Designing a nanobody against very short patch repair endonuclease

Our target is very short patch repair endonuclease, a bacterial enzyme that nicks DNA at T:G mismatches. The site we are looking at is built largely from helices, together with neighbouring loops.

Here is the target: MDTLTPQERSERMSRVKGRNTKPELVVRRLVTALGHRYRLHYGKVPGKPDLAFPGRRKAIFVHGCFWHRHPDPTCPLARLPKSRLDFWLPKLEANRERDLAKRAQLEALGWSVIEIWECELTRAPEQLTERIMDFLGPSQSAMKHLPPDRDEAPAAGP

And here is the starting nanobody, our binder: QVQLQESGGGLVQAGGSLRLSCAASGNTSNIAVMGWYRQAPGKERELVAGIIINLKTKYADSVKGRFTISRDNAKNTVYLQMNSLKPEDTAVYYCAVRKVGDDGGPGYRDYWGQGTQVTVSS

Predicted complex (target, then binder):
Amino acid sequence: MDTLTPQERSERMSRVKGRNTKPELVVRRLVTALGHRYRLHYGKVPGKPDLAFPGRRKAIFVHGCFWHRHPDPTCPLARLPKSRLDFWLPKLEANRERDLAKRAQLEALGWSVIEIWECELTRAPEQLTERIMDFLGPSQSAMKHLPPDRDEAPAAGP
Amino acid sequence: QVQLQESGGGLVQAGGSLRLSCAASGNTSNIAVMGWYRQAPGKERELVAGIIINLKTKYADSVKGRFTISRDNAKNTVYLQMNSLKPEDTAVYYCAVRKVGDDGGPGYRDYWGQGTQVTVSS
Repeated sequence: MDTLTPQERSERMSRVKGRNTKPELVVRRLVTALGHRYRLHYGKVPGKPDLAFPGRRKAIFVHGCFWHRHPDPTCPLARLPKSRLDFWLPKLEANRERDLAKRAQLEALGWSVIEIWECELTRAPEQLTERIMDFLGPSQSAMKHLPPDRDEAPAAGP
Repeated sequence: QVQLQESGGGLVQAGGSLRLSCAASGNTSNIAVMGWYRQAPGKERELVAGIIINLKTKYADSVKGRFTISRDNAKNTVYLQMNSLKPEDTAVYYCAVRKVGDDGGPGYRDYWGQGTQVTVSS
């Protein structure tokens, strides 16, 4: 059977980086901009969430759409390769099954979980921001507001 | 270090309009939030409008439908168009920005302008 070229396979495998992905960095910058503190890649709970808020028992996962099999049938990033399905499909299905199991384990421990998909950053960034704001609620740092509160002094002149 | 300069305040009759500007200068990389606050005499400073990550705008309920925040990325300038002004909008208006790290860590730093007076007479 014809398969991905060596270059295409290498390119696909480089996209399966497990953390510090470009989508993850965008979400981290947004959460920081909203004034929330968090732990990165938190290994003390199931699933090692990309962002964890242990004091509030909240977790954020940022998924690459291909590697984690985004279930939205319209997602262009999650389309299966045209060849070598015997190689790809078991890997991708195992990832999705593991994600579901780890989310269920987290929820059983009393955690709230949100999954953010790579494609959301470009297809629906305003809605993504609103989902994150609703999920996290008011910021604990400084005050319950956005942008900066009055307790953060204005920039001092010389 | 980021320096913020507000302009466009002044005296206006109720029902009138003003447009505030805030120009950011200095090290303007990684500004993730830009916004306007106001403080009336004897009151706490409150958020008026903000732009988050260049994508999401947020307004105080008291100004929705009357005020519009916008920005010009090329000039690092944020604007507040204020229409249908009321005496209750009288306040010092402050520009504020939040910078985040380019490394994706949780740290941020906030910078404030010196403020511009808006007075709405009845």

Numbering is sequential along each chain, with no antibody scheme. All the structures are computer models, and the outcomes are predicted from them rather than measured. Each design modifies the best one so far, which I call the reference.

1. We begin in the binder's CDR1, with asparagine in place of Gly35, which has no consistent contact with the target. This design is predicted to outperform the reference in binding, and we keep it. Asn35 rests against target Met143, probably filling space that glycine leaves empty, although binder Gly101 loses its backbone hydrogen bond to target Arg29.

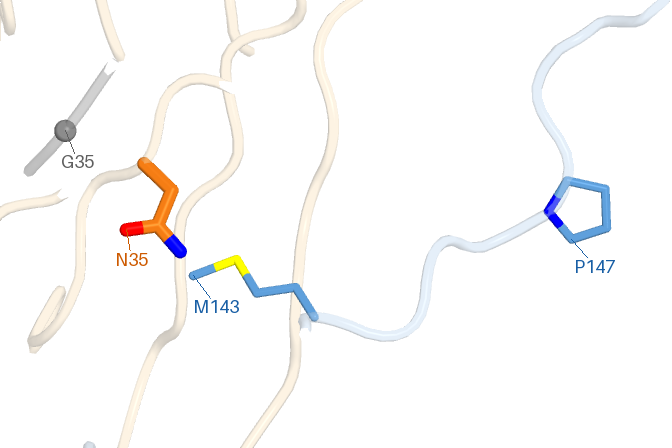
Asparagine (orange) in place of Gly35 (gray), with target Met143 and Pro147 in blue. Throughout, dashed lines are the polar contacts of just the one model drawn; the text goes by what most predictions agree on, which may be fewer bonds.

2. Next is methionine in place of Asp110, a CDR3 residue lying against target Met143. This substitution should, by prediction, make binding far weaker, so we drop it. The binder can no longer be placed reliably, which leaves no contacts to explain the loss.

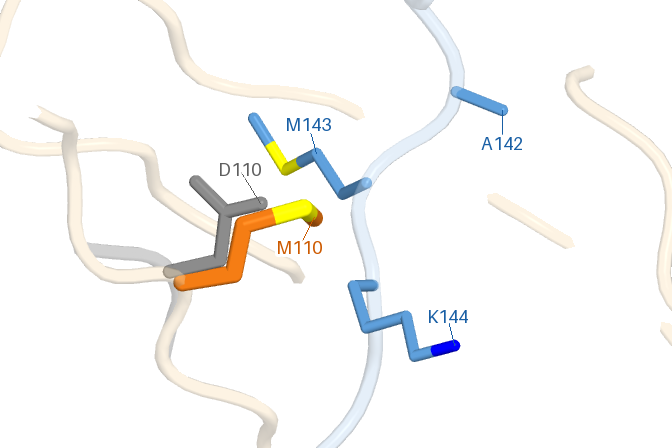
Methionine in place of Asp110, laid onto the reference pose, with target Ala142, Met143 and Lys144.

3. Now two substitutions in CDR2: methionine in place of Leu55, which touches target Pro125, and isoleucine in place of Lys58, which has no regular partner. Predicted binding strength grows, and both are carried forward. Met55 keeps Pro125, reaches target Leu30 and forms a backbone-to-backbone hydrogen bond with target Glu126, which binder Lys56 now also touches. Ile58 makes no lasting contact. The flexible methionine may fit better between the helices, but we cannot separate the two effects.

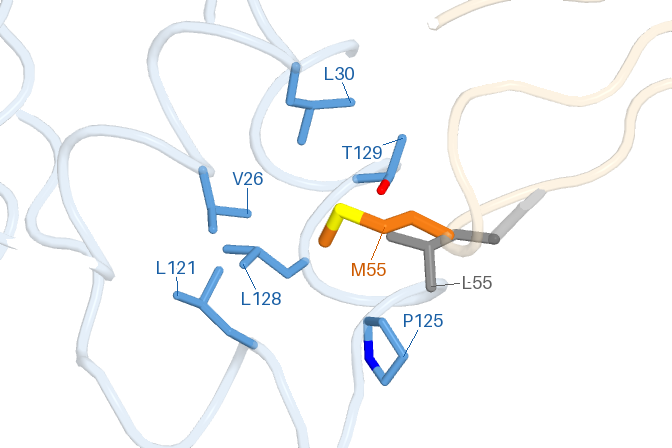
Methionine in place of Leu55, with target residues including Leu30, Pro125 and Thr129.

4. Take isoleucine in place of Val97, a CDR3 residue that grazes target Met143. Against the reference, predicted binding is about equivalent, so valine stays. The larger side chain still only grazes Met143, and binder Trp112 loses a hydrogen bond to the backbone of target Lys144.

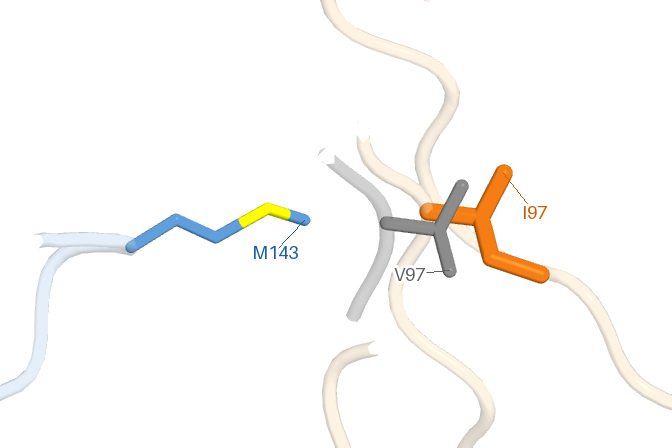
Isoleucine in place of Val97, with target Met143.

5. Here the binder carries phenylalanine in place of Tyr111, a CDR3 residue with no stable target contact. It roughly matches the reference in computed binding and is not kept. Phenylalanine finds no partner either, suggesting that the hydroxyl matters little. Elsewhere, binder Lys56 stops packing against target Glu126.

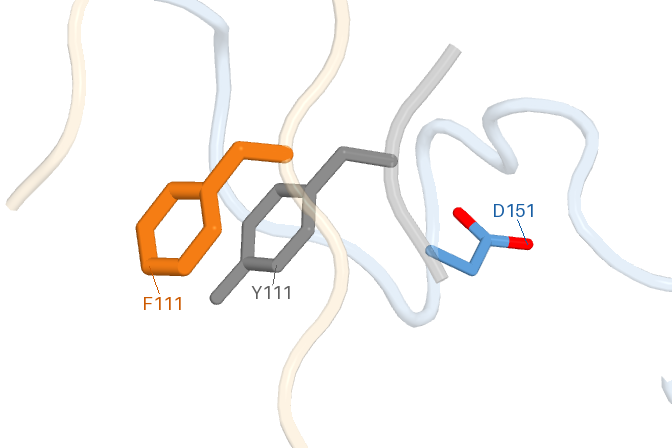
Phenylalanine in place of Tyr111, with target Asp151.

6. Consider glutamine in place of Gly105 in CDR3, whose backbone hydrogen-bonds to target Thr32 and Tyr38. We expect essentially no difference in binding, and the reference stands. Gln105 merely brushes those residues, along with target Arg28 and Leu40, while binder Tyr108 settles against target Ser141. Perhaps the small gains offset the lost bonds.

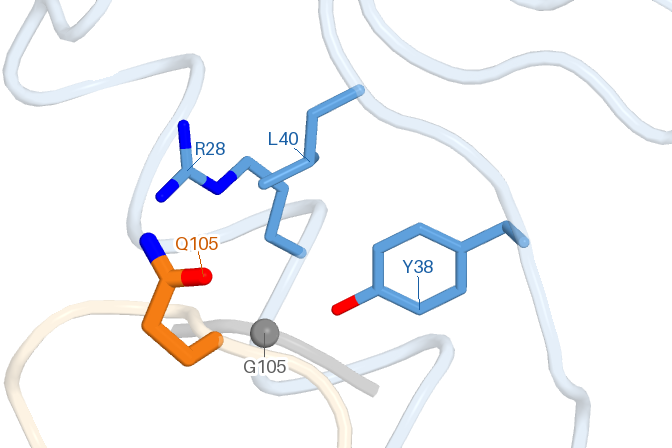
Glutamine in place of Gly105, with target Arg28, Tyr38 and Leu40.

7. Back in CDR2, we have methionine in place of Ile53, which sits against target Arg29 and Leu30. Modelled binding strength grows, and this becomes the reference. Met53 touches the same residues, so the contacts alone do not explain the gain. An unbranched chain may simply follow that surface more comfortably.

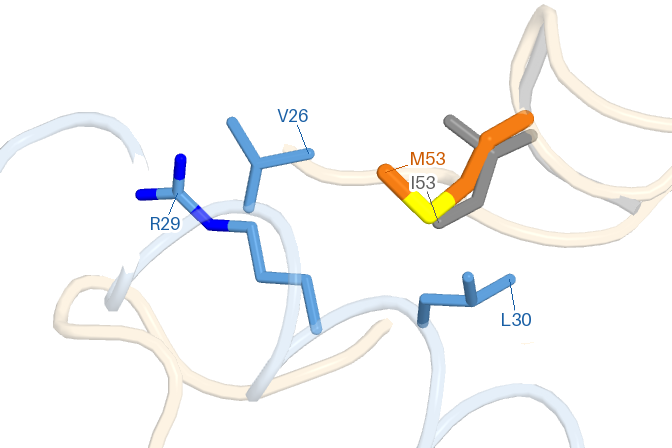
Methionine in place of Ile53, with target Val26, Arg29 and Leu30.

8. Now arginine in place of Asp110, the CDR3 neighbour of target Met143. Compared with the reference, predicted binding is far weaker, and aspartate stays. Once again no trustworthy pose emerges. Since both a neutral and a positive long side chain fare badly, aspartate's small size or negative charge may be needed, perhaps to shape the loop.

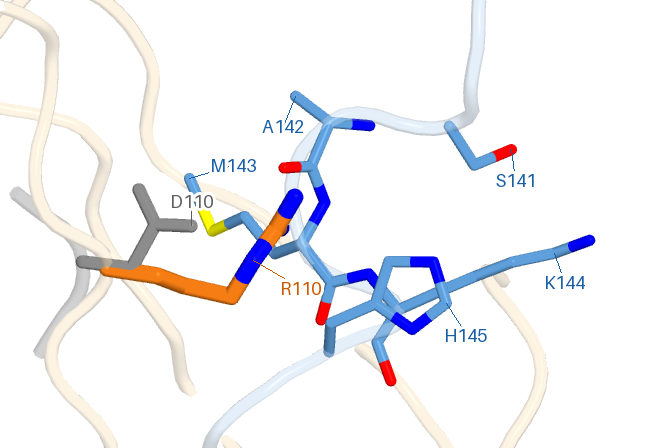
Arginine in place of Asp110, laid onto the reference pose, with target Ser141 through His145.

9. This design has asparagine in place of Lys56. That CDR2 lysine lies along target Glu126, Thr129, Glu130 and Met133, forming salt bridges with both glutamates. The design is predicted to bind less well than the reference, so we set it aside. Asn56 touches only Glu126 and Thr129. Being short and neutral, it gives up both reach and charge pairing, which probably explains the loss.

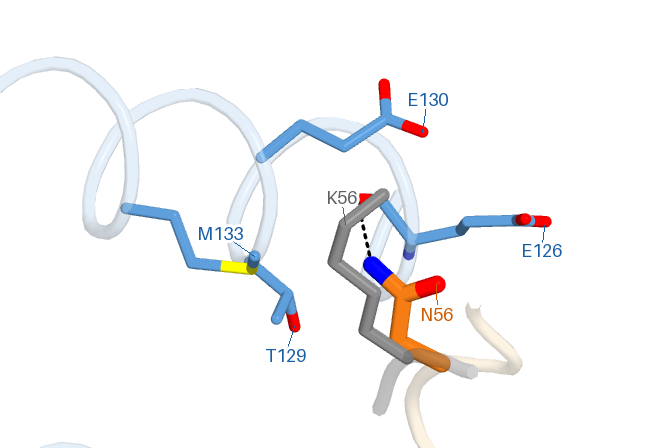
Asparagine in place of Lys56, with target Glu126, Thr129, Glu130 and Met133.

10. Two CDR3 substitutions come together: tryptophan in place of Asp102, which skims target Arg29, and proline in place of Gly105, whose backbone bonds to target Thr32 and Tyr38. Adding them is expected to make binding far weaker, and neither is kept. The binder adopts a different pose, with Trp102 on target Pro73 and Pro105 without a lasting contact. Tryptophan's bulk, proline's rigidity or both could be disturbing the loop.

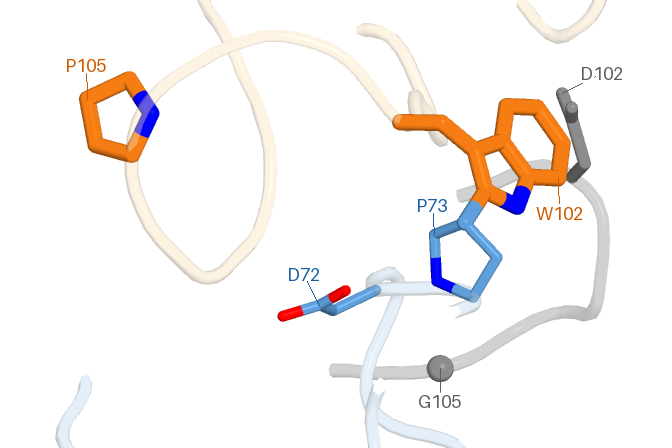
Tryptophan and proline in place of Asp102 and Gly105, with the old binder laid onto the new pose near target Asp72 and Pro73.

11. In the same loop, we have aspartate in place of both Gly104 and Gly105. Both backbones hydrogen-bond to target Tyr38, and that of Gly105 also to target Thr32. Predicted binding strength persists at about the same level, and the reference is unchanged. Neither aspartate holds a contact, so those glycine bonds appear dispensable.

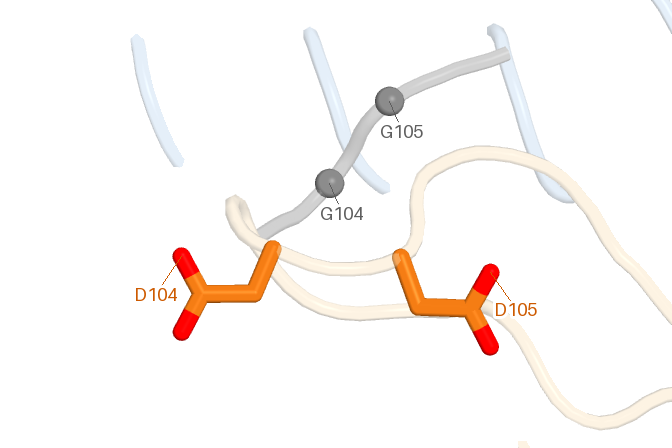
Aspartates in place of Gly104 and Gly105, with the old binder laid onto the new pose.

12. Next, tyrosine in place of Gly101, a CDR3 residue lightly touching target Arg29. Against the reference, computed binding is about equivalent, so glycine stays. Tyrosine makes the same glancing contact, and its ring apparently finds little to rest on. Elsewhere, binder Ile52 comes to lie against target Leu34.

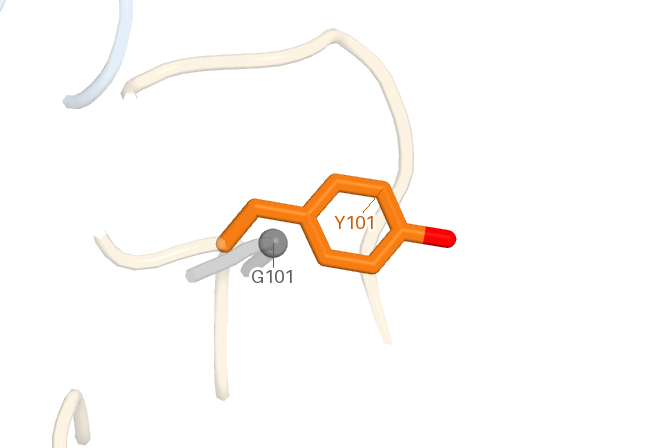
Tyrosine in place of Gly101.

13. Here the binder carries leucine in place of Asn35, the CDR1 residue resting on target Met143. It is predicted to bind about as well as the reference, and we retain asparagine. Leu35 contacts target Leu146 instead, and binder Ile52 again meets target Leu34. My inference is that having a side chain at this position matters more than its polarity.

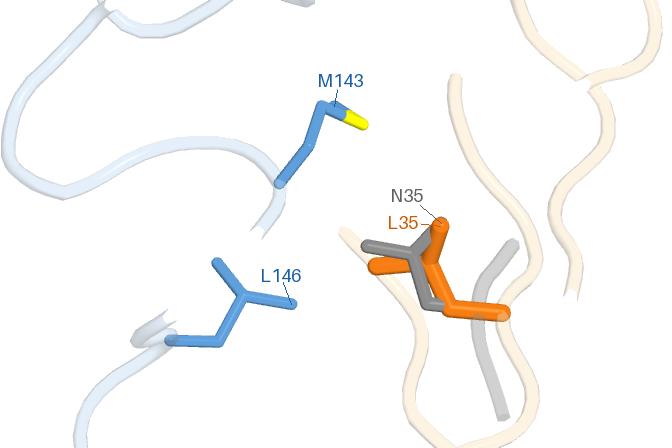
Leucine in place of Asn35, with target Met143 and Leu146.

14. Consider leucine in place of Ile52 in CDR2, which brushes target Leu30, Ala33 and Leu34. This is predicted to make binding far weaker, and we discard it. Leu52 sits more firmly on Ala33 and Leu34, but the pose shifts. New contacts form, including binder Asn54 with target Thr129, while binder Met55 leaves target Leu30 and Pro125, and binder Val33 leaves target Met143. Moving one branch of a side chain seems enough to unseat contacts elsewhere.

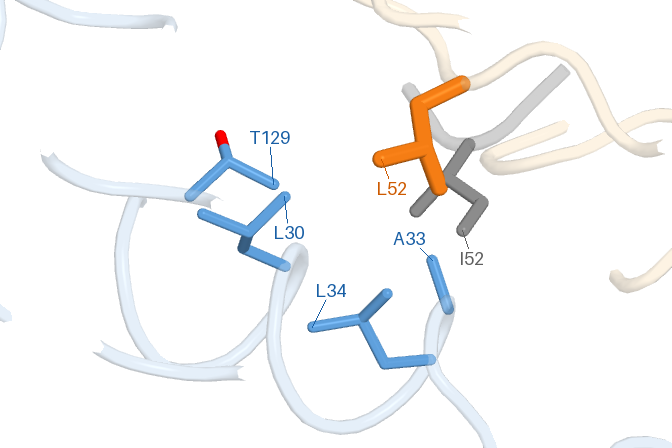
Leucine in place of Ile52, with target Leu30, Ala33, Leu34 and Thr129.

15. Now glycine in place of Pro106, a CDR3 residue leaning on target Tyr38. Predicted binding strength grows, and this is our new reference. Gly106 has no regular contact, and binder Gly105 loses its bond to target Thr32. But binder Asn30 and Val100 gain backbone hydrogen bonds to target Arg29, and binder Asp103 forms a salt bridge with target Arg28. Removing the proline ring probably frees the loop to meet these arginines.

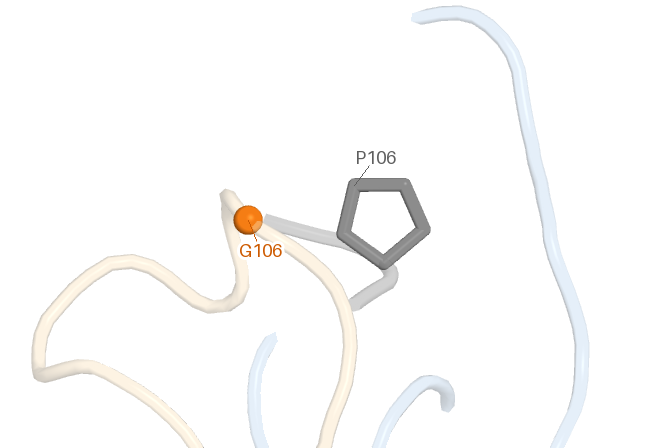
Glycine in place of Pro106, with the old binder laid onto the new pose.

16. Take leucine in place of Arg98. This CDR3 arginine hydrogen-bonds to the backbones of target Ala33 and Ser141, and lies against target Ala33 and Met143. Against the reference, predicted binding is weaker, so arginine stays. Leu98 only skims target Ala33 and His145, and its side chain cannot hydrogen-bond, a likely cause of the loss. The salt bridge from binder Asp103 to target Arg28 also disappears, and new contacts with His145 from binder Tyr37 and Asp110 do not compensate.

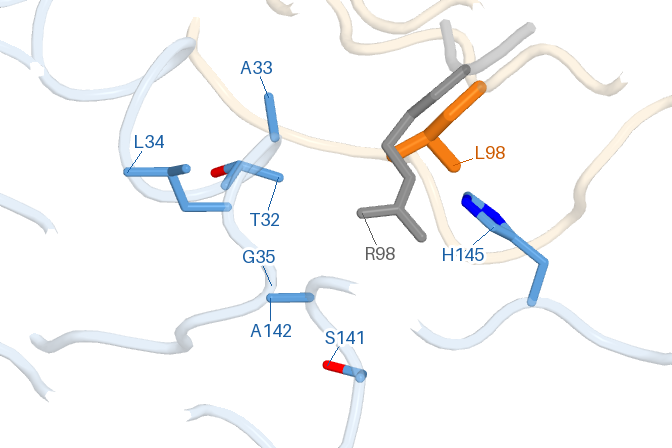
Leucine in place of Arg98, with target residues including Ala33, Ser141 and His145.

The best overall is design 15, which carries Asn35, Met53, Met55, Ile58 and Gly106. Its interface is modelled with confidence, and it is predicted to bind far better than the starting nanobody.

Here is its sequence: QVQLQESGGGLVQAGGSLRLSCAASGNTSNIAVMNWYRQAPGKERELVAGIIMNMKTIYADSVKGRFTISRDNAKNTVYLQMNSLKPEDTAVYYCAVRKVGDDGGGGYRDYWGQGTQVTVSS

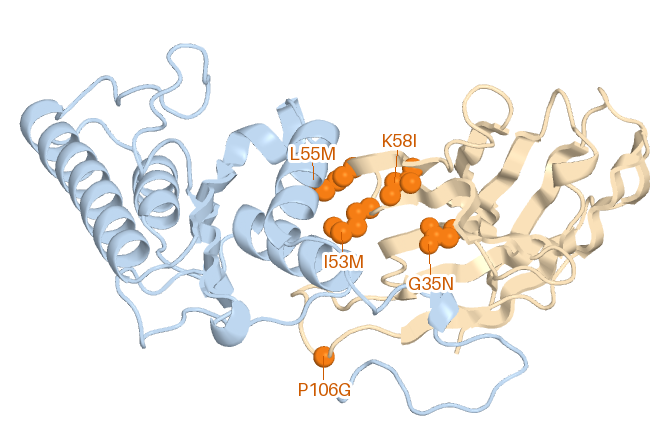
The final complex, with the target in pale blue, the binder in pale orange and the substituted side chains as orange spheres.

So what does this target want? In the binder's CDR2, the predictions favor flexible, hydrophobic methionines at 53 and 55 around target Leu30, although Met55 was tested only alongside Ile58. They favor a long, positive side chain at 56, where lysine pairs with target Glu126 and Glu130, and isoleucine over leucine at 52.

Around target Met143, they favor a side chain at binder position 35, with asparagine and leucine serving about equally. They also favor keeping binder Asp110 and Arg98, whose long side chain donates hydrogen bonds to the target backbone. The binder's Val33 and framework Tyr37 and Trp112 complete this patch, though they were never varied.

In the middle of CDR3, they favor glycine over proline at 106, with binder Val100 and Asp103 engaging target Arg29 and Arg28 respectively. The larger side chains tried at binder positions 101, 104 and 105 bring no predicted gain. What the predictions tell us to avoid in the binder is methionine or arginine at 110, leucine at 52, shorter neutral residues at 56 or 98, and tryptophan at 102 combined with proline at 105.